An arginine juts from a helix of the target, putting a positive charge beside a patch of leucines, isoleucines and valine. This is the binding site on an mRNA interferase from unclassified Candidatus Melainabacteria, and a 70-residue minibinder meets it with the first and third of its three helices.

Target sequence: MAKSLSFYRPRRSEVWIVELDPTRGHEIQKTRYCLVIQSDVLNKRLPTFIIAPITSIVREDWHPIGIVLKKGEGGLTKESQVMLNQIKAADITRFKRKTGKLNDATMKQINESLNFVLSLE

Starting binder sequence: SEDERQDAAIQIALTMIQFMQYFQEAQRRGGDSEEIQREIERLMRIFQEAMRALRNGRFSMEEFARAIMQ

Here is the predicted structure of the unmutated complex.
């Protein structure tokens, strides 16, 4: 199937396994945990969704551009870090499975990091 | 509210960055330069209007979404 059913659309704060394009000079990247950061008003209308990738490599000196997620949050199997400096857009057909959702306190940290990364006041 | 204004500013900025990346890739692939430039200009006007609306307290995410979709 080239895409998921059009009835369900990813929502902001959800964590999904998303198929990403390969990067130059690296092995073919297939799927990664990603956080949906696009507004639900846009999610209802646009064919693409803005996401932030999640890595299992956690570096404390990456605060505030990387937000640490505890094991279990969002359906993650280990402590992880959302990389707000690596946002990208993904077509709906690349979303494979929802694993969970971040809580409101964590999403507040995400918004604060985005404000910093985007140089917004 | 301040939270709503911040959320809107974040979403406008994220959308602008996504489109800039899209157009940079289209240029690298040898796309029609005049068509790409016209789309860039159209979207920049949409972003400028969105930021103006935000400053004036008139921003609507629905109107922004509609403008992007043409």
């Amino acid at each position: 199937m080239a895409k998921s059913l059009s009835f369900y659309r990813p929502r902001r704060s959800e964590v999904w396994i998303v198929e990403l394009d390969p990067t130059r000079g690296h092995e073919i990247q297939k799927t990664r945990y990603c956080l949906v950061i696009q507004s639900d008003v846009l999610n209802k209308r646009l064919p693409t969704f803005i996401i932030a990738p999640i890595t299992s490599i956690v570096r404390e000196d990456w605060h505030p551009i990387g937000i640490v997620l505890k094991k279990g949050e969002g359906g993650l199997t280990k402590e992880s870090q959302v990389m707000l400096n690596q946002i990208k857009a993904a077509d709906i057909t690349r979303f494979k499975r929802k694993t969970g959702k971040l809580n409101d306190a964590t999403m507040k940290q995400i918004n604060e990091s985005l404000n910093f990364v985007l140089s917004l006041e | 509210s301040e939270d709503e204004r911040q959320d809107a500013a974040i979403q406008i900025a994220l959308t602008m960055i996504q489109f800039m990346q899209y157009f940079q890739e289209a240029q690298r692939r040898g796309g029609d330069s005049e068509e790409i430039q016209r789309e860039i200009e159209r979207l920049m006007r949409i972003f400028q209007e969105a930021m103006r609306a935000l400053r004036n307290g008139r921003f609507s995410m629905e109107e922004f979404a509609r403008a992007i979709m043409q």

Every structure and outcome here comes from computation, with nothing measured in the lab. Each design mutates the running best and is compared with it, and only improvements are carried forward.

## Arginine at position 10

What does p.Ile10Arg do in the binder's first helix? It is predicted to strengthen binding, and this design becomes the running best. Ile10 rests against the target's Asn111, Leu114 and Leu120. Arginine keeps those neighbours, reaches Leu118 and hydrogen-bonds to Asn115. Its long stem and polar tip apparently outweigh the like charge of nearby target Arg12.

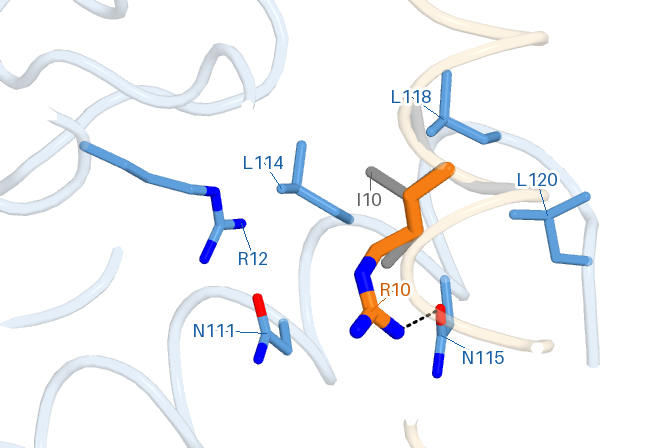
The p.Ile10Arg mutation, old side chain gray and new one orange, with target Arg12, Leu114, Asn115 and Leu118 in blue. Here and below, any dashes link polar atoms that lie close in one sampled model; a bond that most other predictions lack is treated as absent in the text.

## Leucine at 11, alanine at 14

How does p.Gln11Leu fare with p.Leu14Ala? Predicted binding weakens sharply. Binder Gln11 hydrogen-bonds to the target backbone at Ile37 and Ser39, while Leu14 nestles among target Ile37, Ile50, Ile87 and Leu118. The variant cannot be placed reliably, so lost hydrogen bonds and an underfilled pocket are only plausible causes.

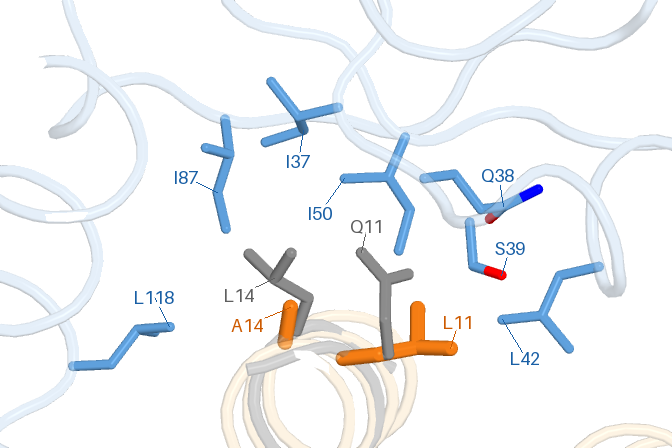
The p.Gln11Leu and p.Leu14Ala variant laid onto the earlier pose, with target Ile37, Ser39, Ile50 and Leu118.

## Alanine at 61, valine at 62

What about p.Met61Ala and p.Glu62Val in the third helix? They are predicted to weaken binding greatly, leaving the binder's position uncertain. Met61 lies against target Ser39, Val41 and Leu42, and Glu62 forms a salt bridge with that helical arginine, target Arg45. Alanine lacks the reach and valine the charge, so either could be responsible.

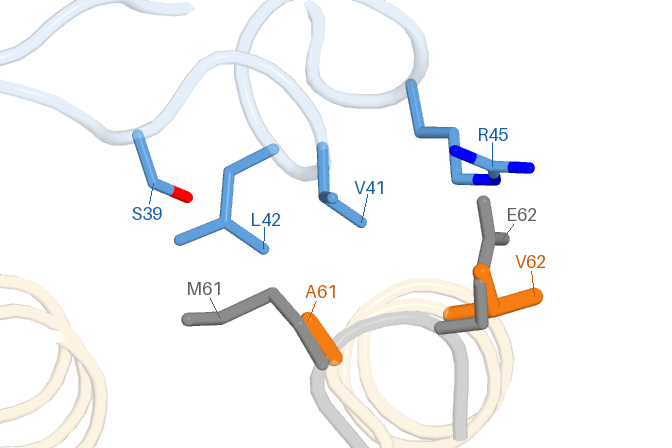
Mutations p.Met61Ala and p.Glu62Val with target Ser39, Val41, Leu42 and Arg45.

## Valine at 14, leucine at 61

What happens with p.Leu14Val plus p.Met61Leu? Modelled binding is far weaker, and no dependable arrangement emerges. Both positions stay hydrophobic, which suggests that shape matters where Leu14 meets the target's isoleucines, where Met61 meets its helix, or both.

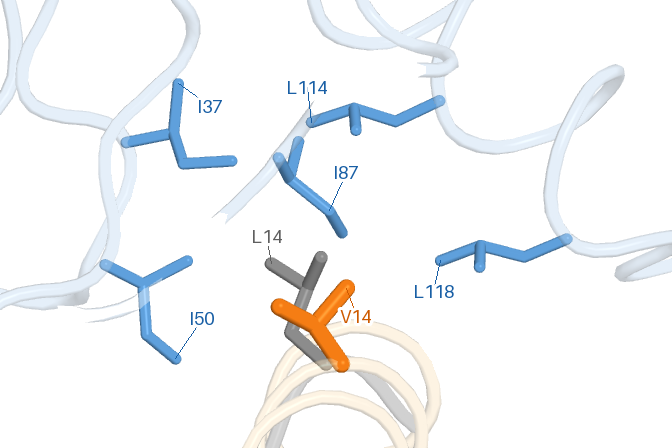
The p.Leu14Val mutation among target Ile37, Ile50, Ile87 and Leu118.

## Tyrosine at position 15

How does the binder respond to p.Thr15Tyr? The mutation is predicted to weaken binding. Thr15 only grazes target Leu42 and Ile50, whereas tyrosine presses against both, reaches Leu46 and hydrogen-bonds to Gln38. These added contacts do not explain the decline.

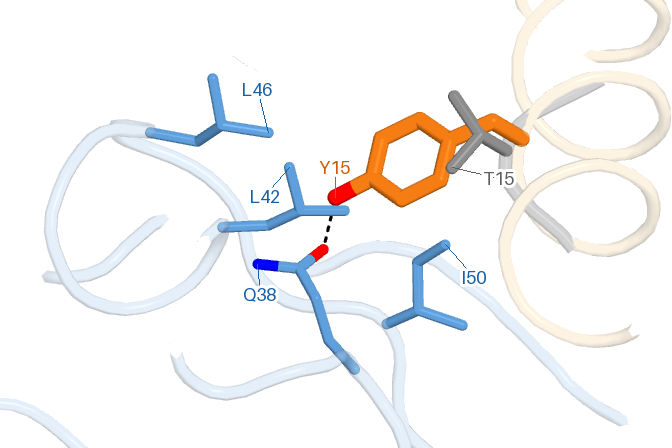
The p.Thr15Tyr mutation beside target Gln38, Leu42, Leu46 and Ile50.

## Threonine at 10, tryptophan at 14

What comes of combining p.Arg10Thr and p.Leu14Trp? Predicted binding weakens a great deal, with no trustworthy placement to inspect. Threonine is probably too short for arginine's hydrogen bond to target Asn115, and tryptophan may overfill the hydrophobic pocket that holds Leu14.

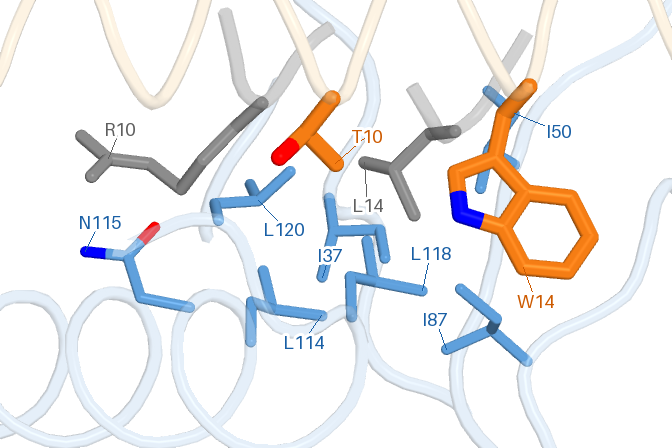
Mutations p.Arg10Thr and p.Leu14Trp with target Ile37, Ile50, Asn115 and Leu118.

## Valine at position 10

And p.Arg10Val alone? It is predicted to weaken binding substantially. Valine still touches target Leu114 and Leu120 but loses Asn111, Leu118 and the hydrogen bond to Asn115. Binder Ala13 also parts from Leu118. A short hydrophobic side chain seems unable to span this surface.

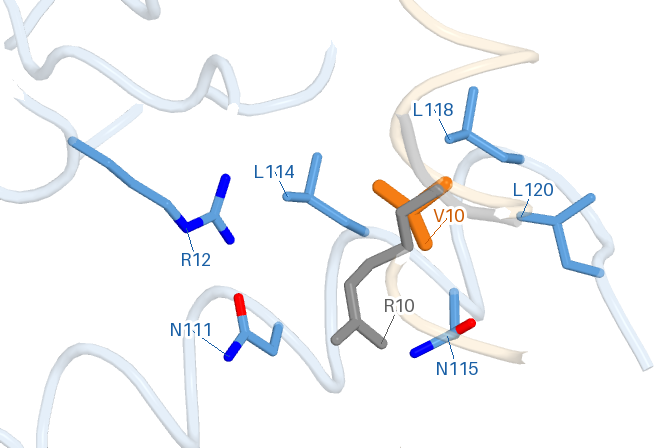
The p.Arg10Val mutation with target Asn111, Leu114, Asn115, Leu118 and Leu120.

## Lysine at position 5

What is the effect of p.Arg5Lys? Predicted binding is essentially unchanged, so Arg5 stays. Neither side chain keeps a lasting contact with the target, and the positive charge is preserved.

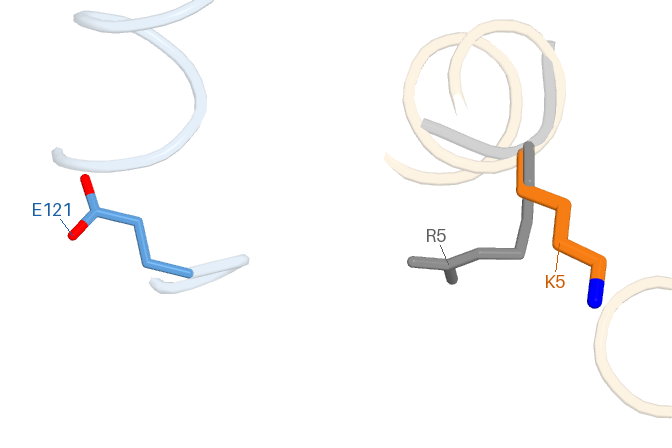
The p.Arg5Lys mutation with target Glu121.

## Lysine at 18, alanine at 25

How do p.Gln18Lys and p.Glu25Ala compare with the running best? They leave predicted binding about level and are not kept. Lys18 retains glutamine's contacts with target Ile50 and Ala89 and adds hydrogen bonds to Gln38 and Thr48, while position 25 stays off the interface. The cost of pulling a charge out of water may offset the new bonds.

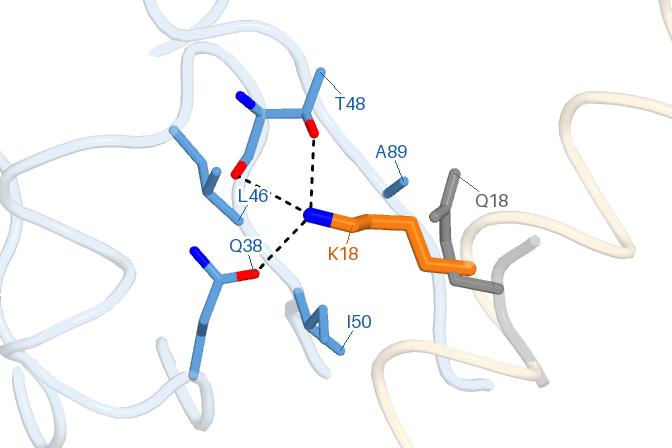
The p.Gln18Lys mutation near target Gln38, Thr48, Ile50 and Ala89.

## Threonine at position 11

Where does p.Gln11Thr lead? Binding is predicted to weaken. Threonine gives up the hydrogen bonds to the backbone of target Ile37 and Ser39 and leans on Leu42 instead, while binder Ile68 picks up target Leu46. Being polar seems insufficient here without glutamine's reach.

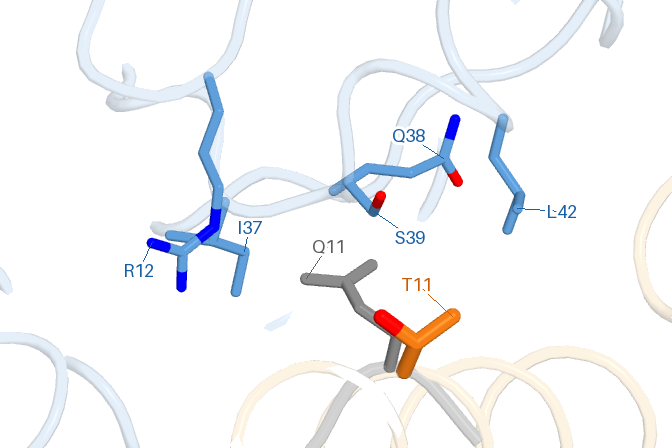
The p.Gln11Thr mutation with target Ile37, Gln38, Ser39 and Leu42.

## Leucine at 10, glutamine at 62

What do p.Arg10Leu and p.Glu62Gln do together? The pair weakens predicted binding severely, and the complex is too uncertain to read. Leucine cannot supply arginine's hydrogen bond to target Asn115, and neutral glutamine cannot form a salt bridge with Arg45. Either loss could contribute.

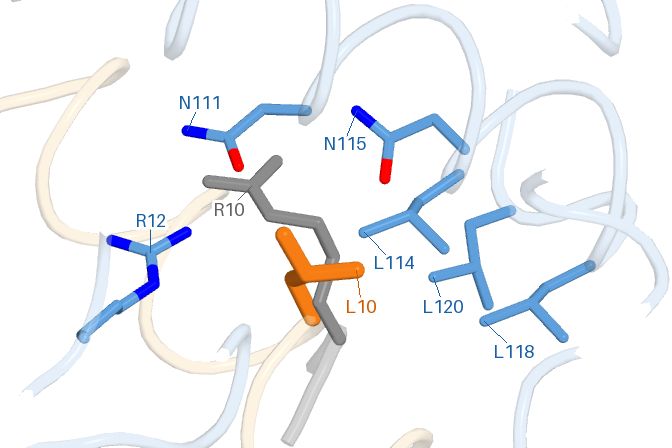
The p.Arg10Leu mutation with target Leu114, Asn115, Leu118 and Leu120.

## Phenylalanine at position 18

How does p.Gln18Phe turn out? It is predicted to weaken binding. The ring touches target Ile50 and Ala89, just as glutamine does, so the contacts give no clear reason. Its rigid bulk may fit poorly.

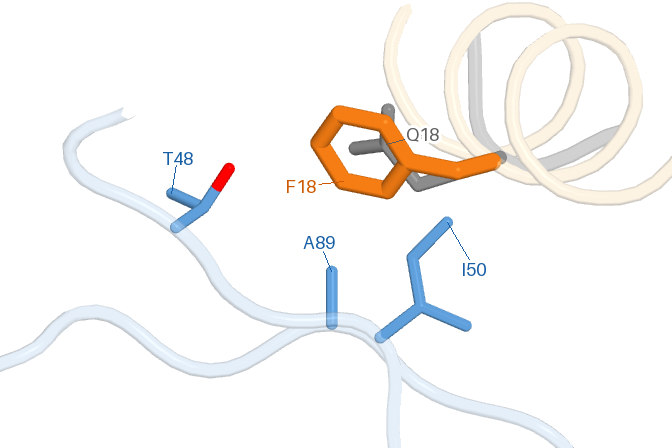
The p.Gln18Phe mutation beside target Thr48, Ile50 and Ala89.

## Lysine at 28, leucine at 61

What follows from p.Arg28Lys with p.Met61Leu? Predicted binding becomes much weaker. Position 28 has no persistent partner on the target before or after, which makes position 61 the likelier cause. Leucine keeps target Val41 and Leu42 but loses Ser39, perhaps because it lacks methionine's length and flexibility.

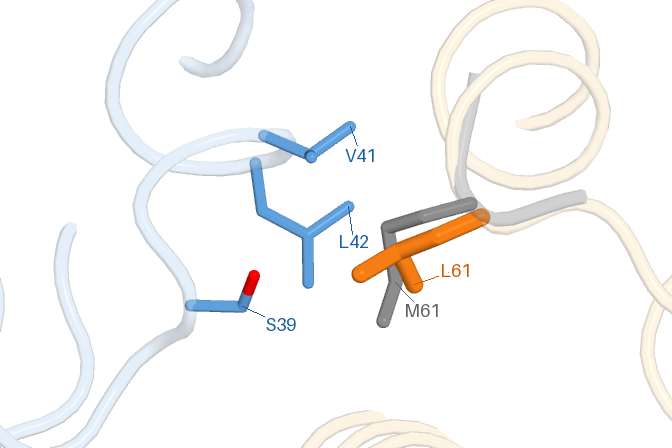
The p.Met61Leu mutation with target Ser39, Val41 and Leu42.

## Serine at 61, aspartate at 62

What about p.Met61Ser alongside p.Glu62Asp? They are expected to weaken binding drastically, and the binder has no reliable position. Serine offers little to replace methionine against target Val41 and Leu42. Aspartate keeps the negative charge but may fall short of Arg45.

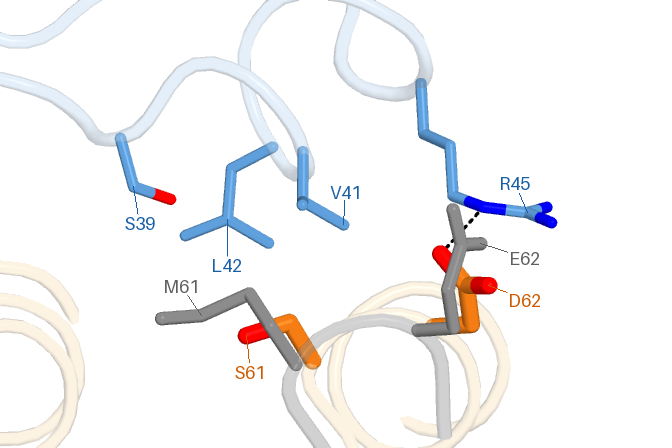
Mutations p.Met61Ser and p.Glu62Asp with target Ser39, Val41, Leu42 and Arg45.

## Leucine at 47, aspartate at 66

How does a design with p.Phe47Leu and p.Arg66Asp fare? The mutations are predicted to strengthen binding, and both join the running best. Binder Arg66 holds a positive charge near target Arg45, whereas aspartate forms a salt bridge with it. That reversal is the likely cause, since position 47, in the second helix, has no regular target contact, though neither mutation is tested alone.

Elsewhere, binder Gln11 and Phe64 now touch target Leu42, and binder Ile17 meets target Ile87. Gln11 loses its hydrogen bond to the Ile37 backbone.

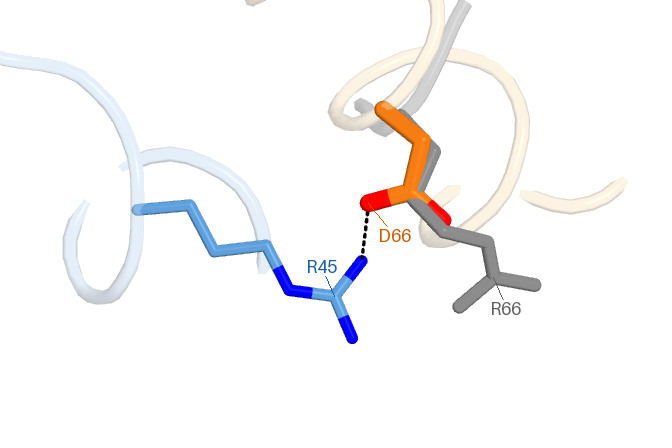
The p.Arg66Asp mutation with target Arg45.

## Valine at 18, aspartate at 39

What happens with p.Gln18Val and p.Glu39Asp? Predicted binding strengthens, and both are carried forward. In the running best, Gln18 hydrogen-bonds to target Thr48. Valine drops that bond, keeps Ile50 and Ala89, and adds Lys88. Binder position 39 stays clear of the target, so a snugger hydrophobic fit at 18 is a reasonable, though unisolated, explanation.

Binder Gln11 also regains its bond to the target's Ile37 backbone, while it and binder Ala65 lose touch with Leu42.

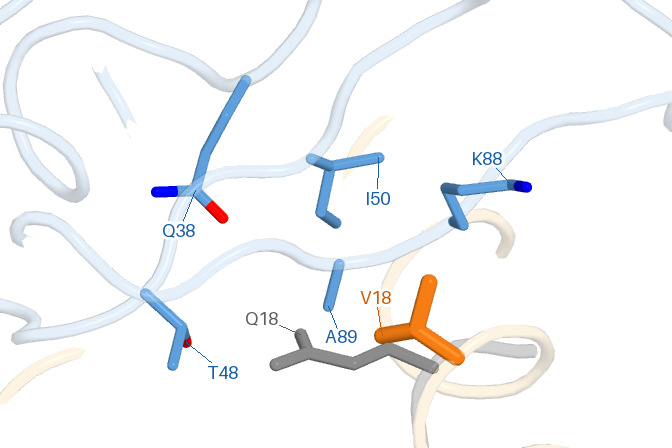
The p.Gln18Val mutation with target Thr48, Ile50, Lys88 and Ala89.

## What this target wants

The best design overall carries p.Ile10Arg, p.Gln18Val, p.Glu39Asp, p.Phe47Leu and p.Arg66Asp. It is predicted to bind far more strongly than the start, with a confidently modelled interface.

Final binder sequence: SEDERQDAARQIALTMIVFMQYFQEAQRRGGDSEEIQRDIERLMRILQEAMRALRNGRFSMEEFADAIMQ

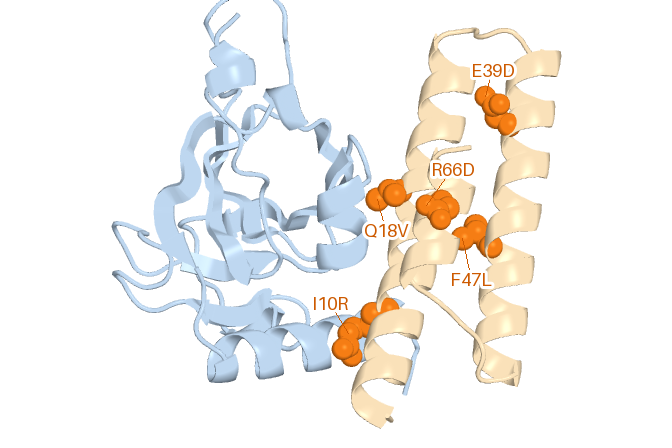
The whole final complex, target pale blue and binder pale orange, with side chains that differ from the start as orange spheres.

On the binder's first helix, the predictions favor long side chains with polar tips: Arg10 to lie across the target's leucines and bond to Asn115, and Gln11 to reach the backbone of Ile37 and Ser39. Leucine appears to suit the hydrophobic pocket at binder position 14, although its replacements all come paired with other mutations. At 18, compact valine looks preferable to a long polar side chain or an aromatic ring.

On the third helix, the predictions favor flexible Met61 against target Ser39, Val41 and Leu42, and negative charge near target Arg45. Binder Asp66 supplies the salt bridge in the final model, while Glu62, never mutated alone, rests against Val41 and Arg45.

The predictions argue against shortening binder positions 10, 11 or 61, resizing Leu14, placing tyrosine at 15 or phenylalanine at 18, and leaving a positive charge at 66 facing the target's Arg45.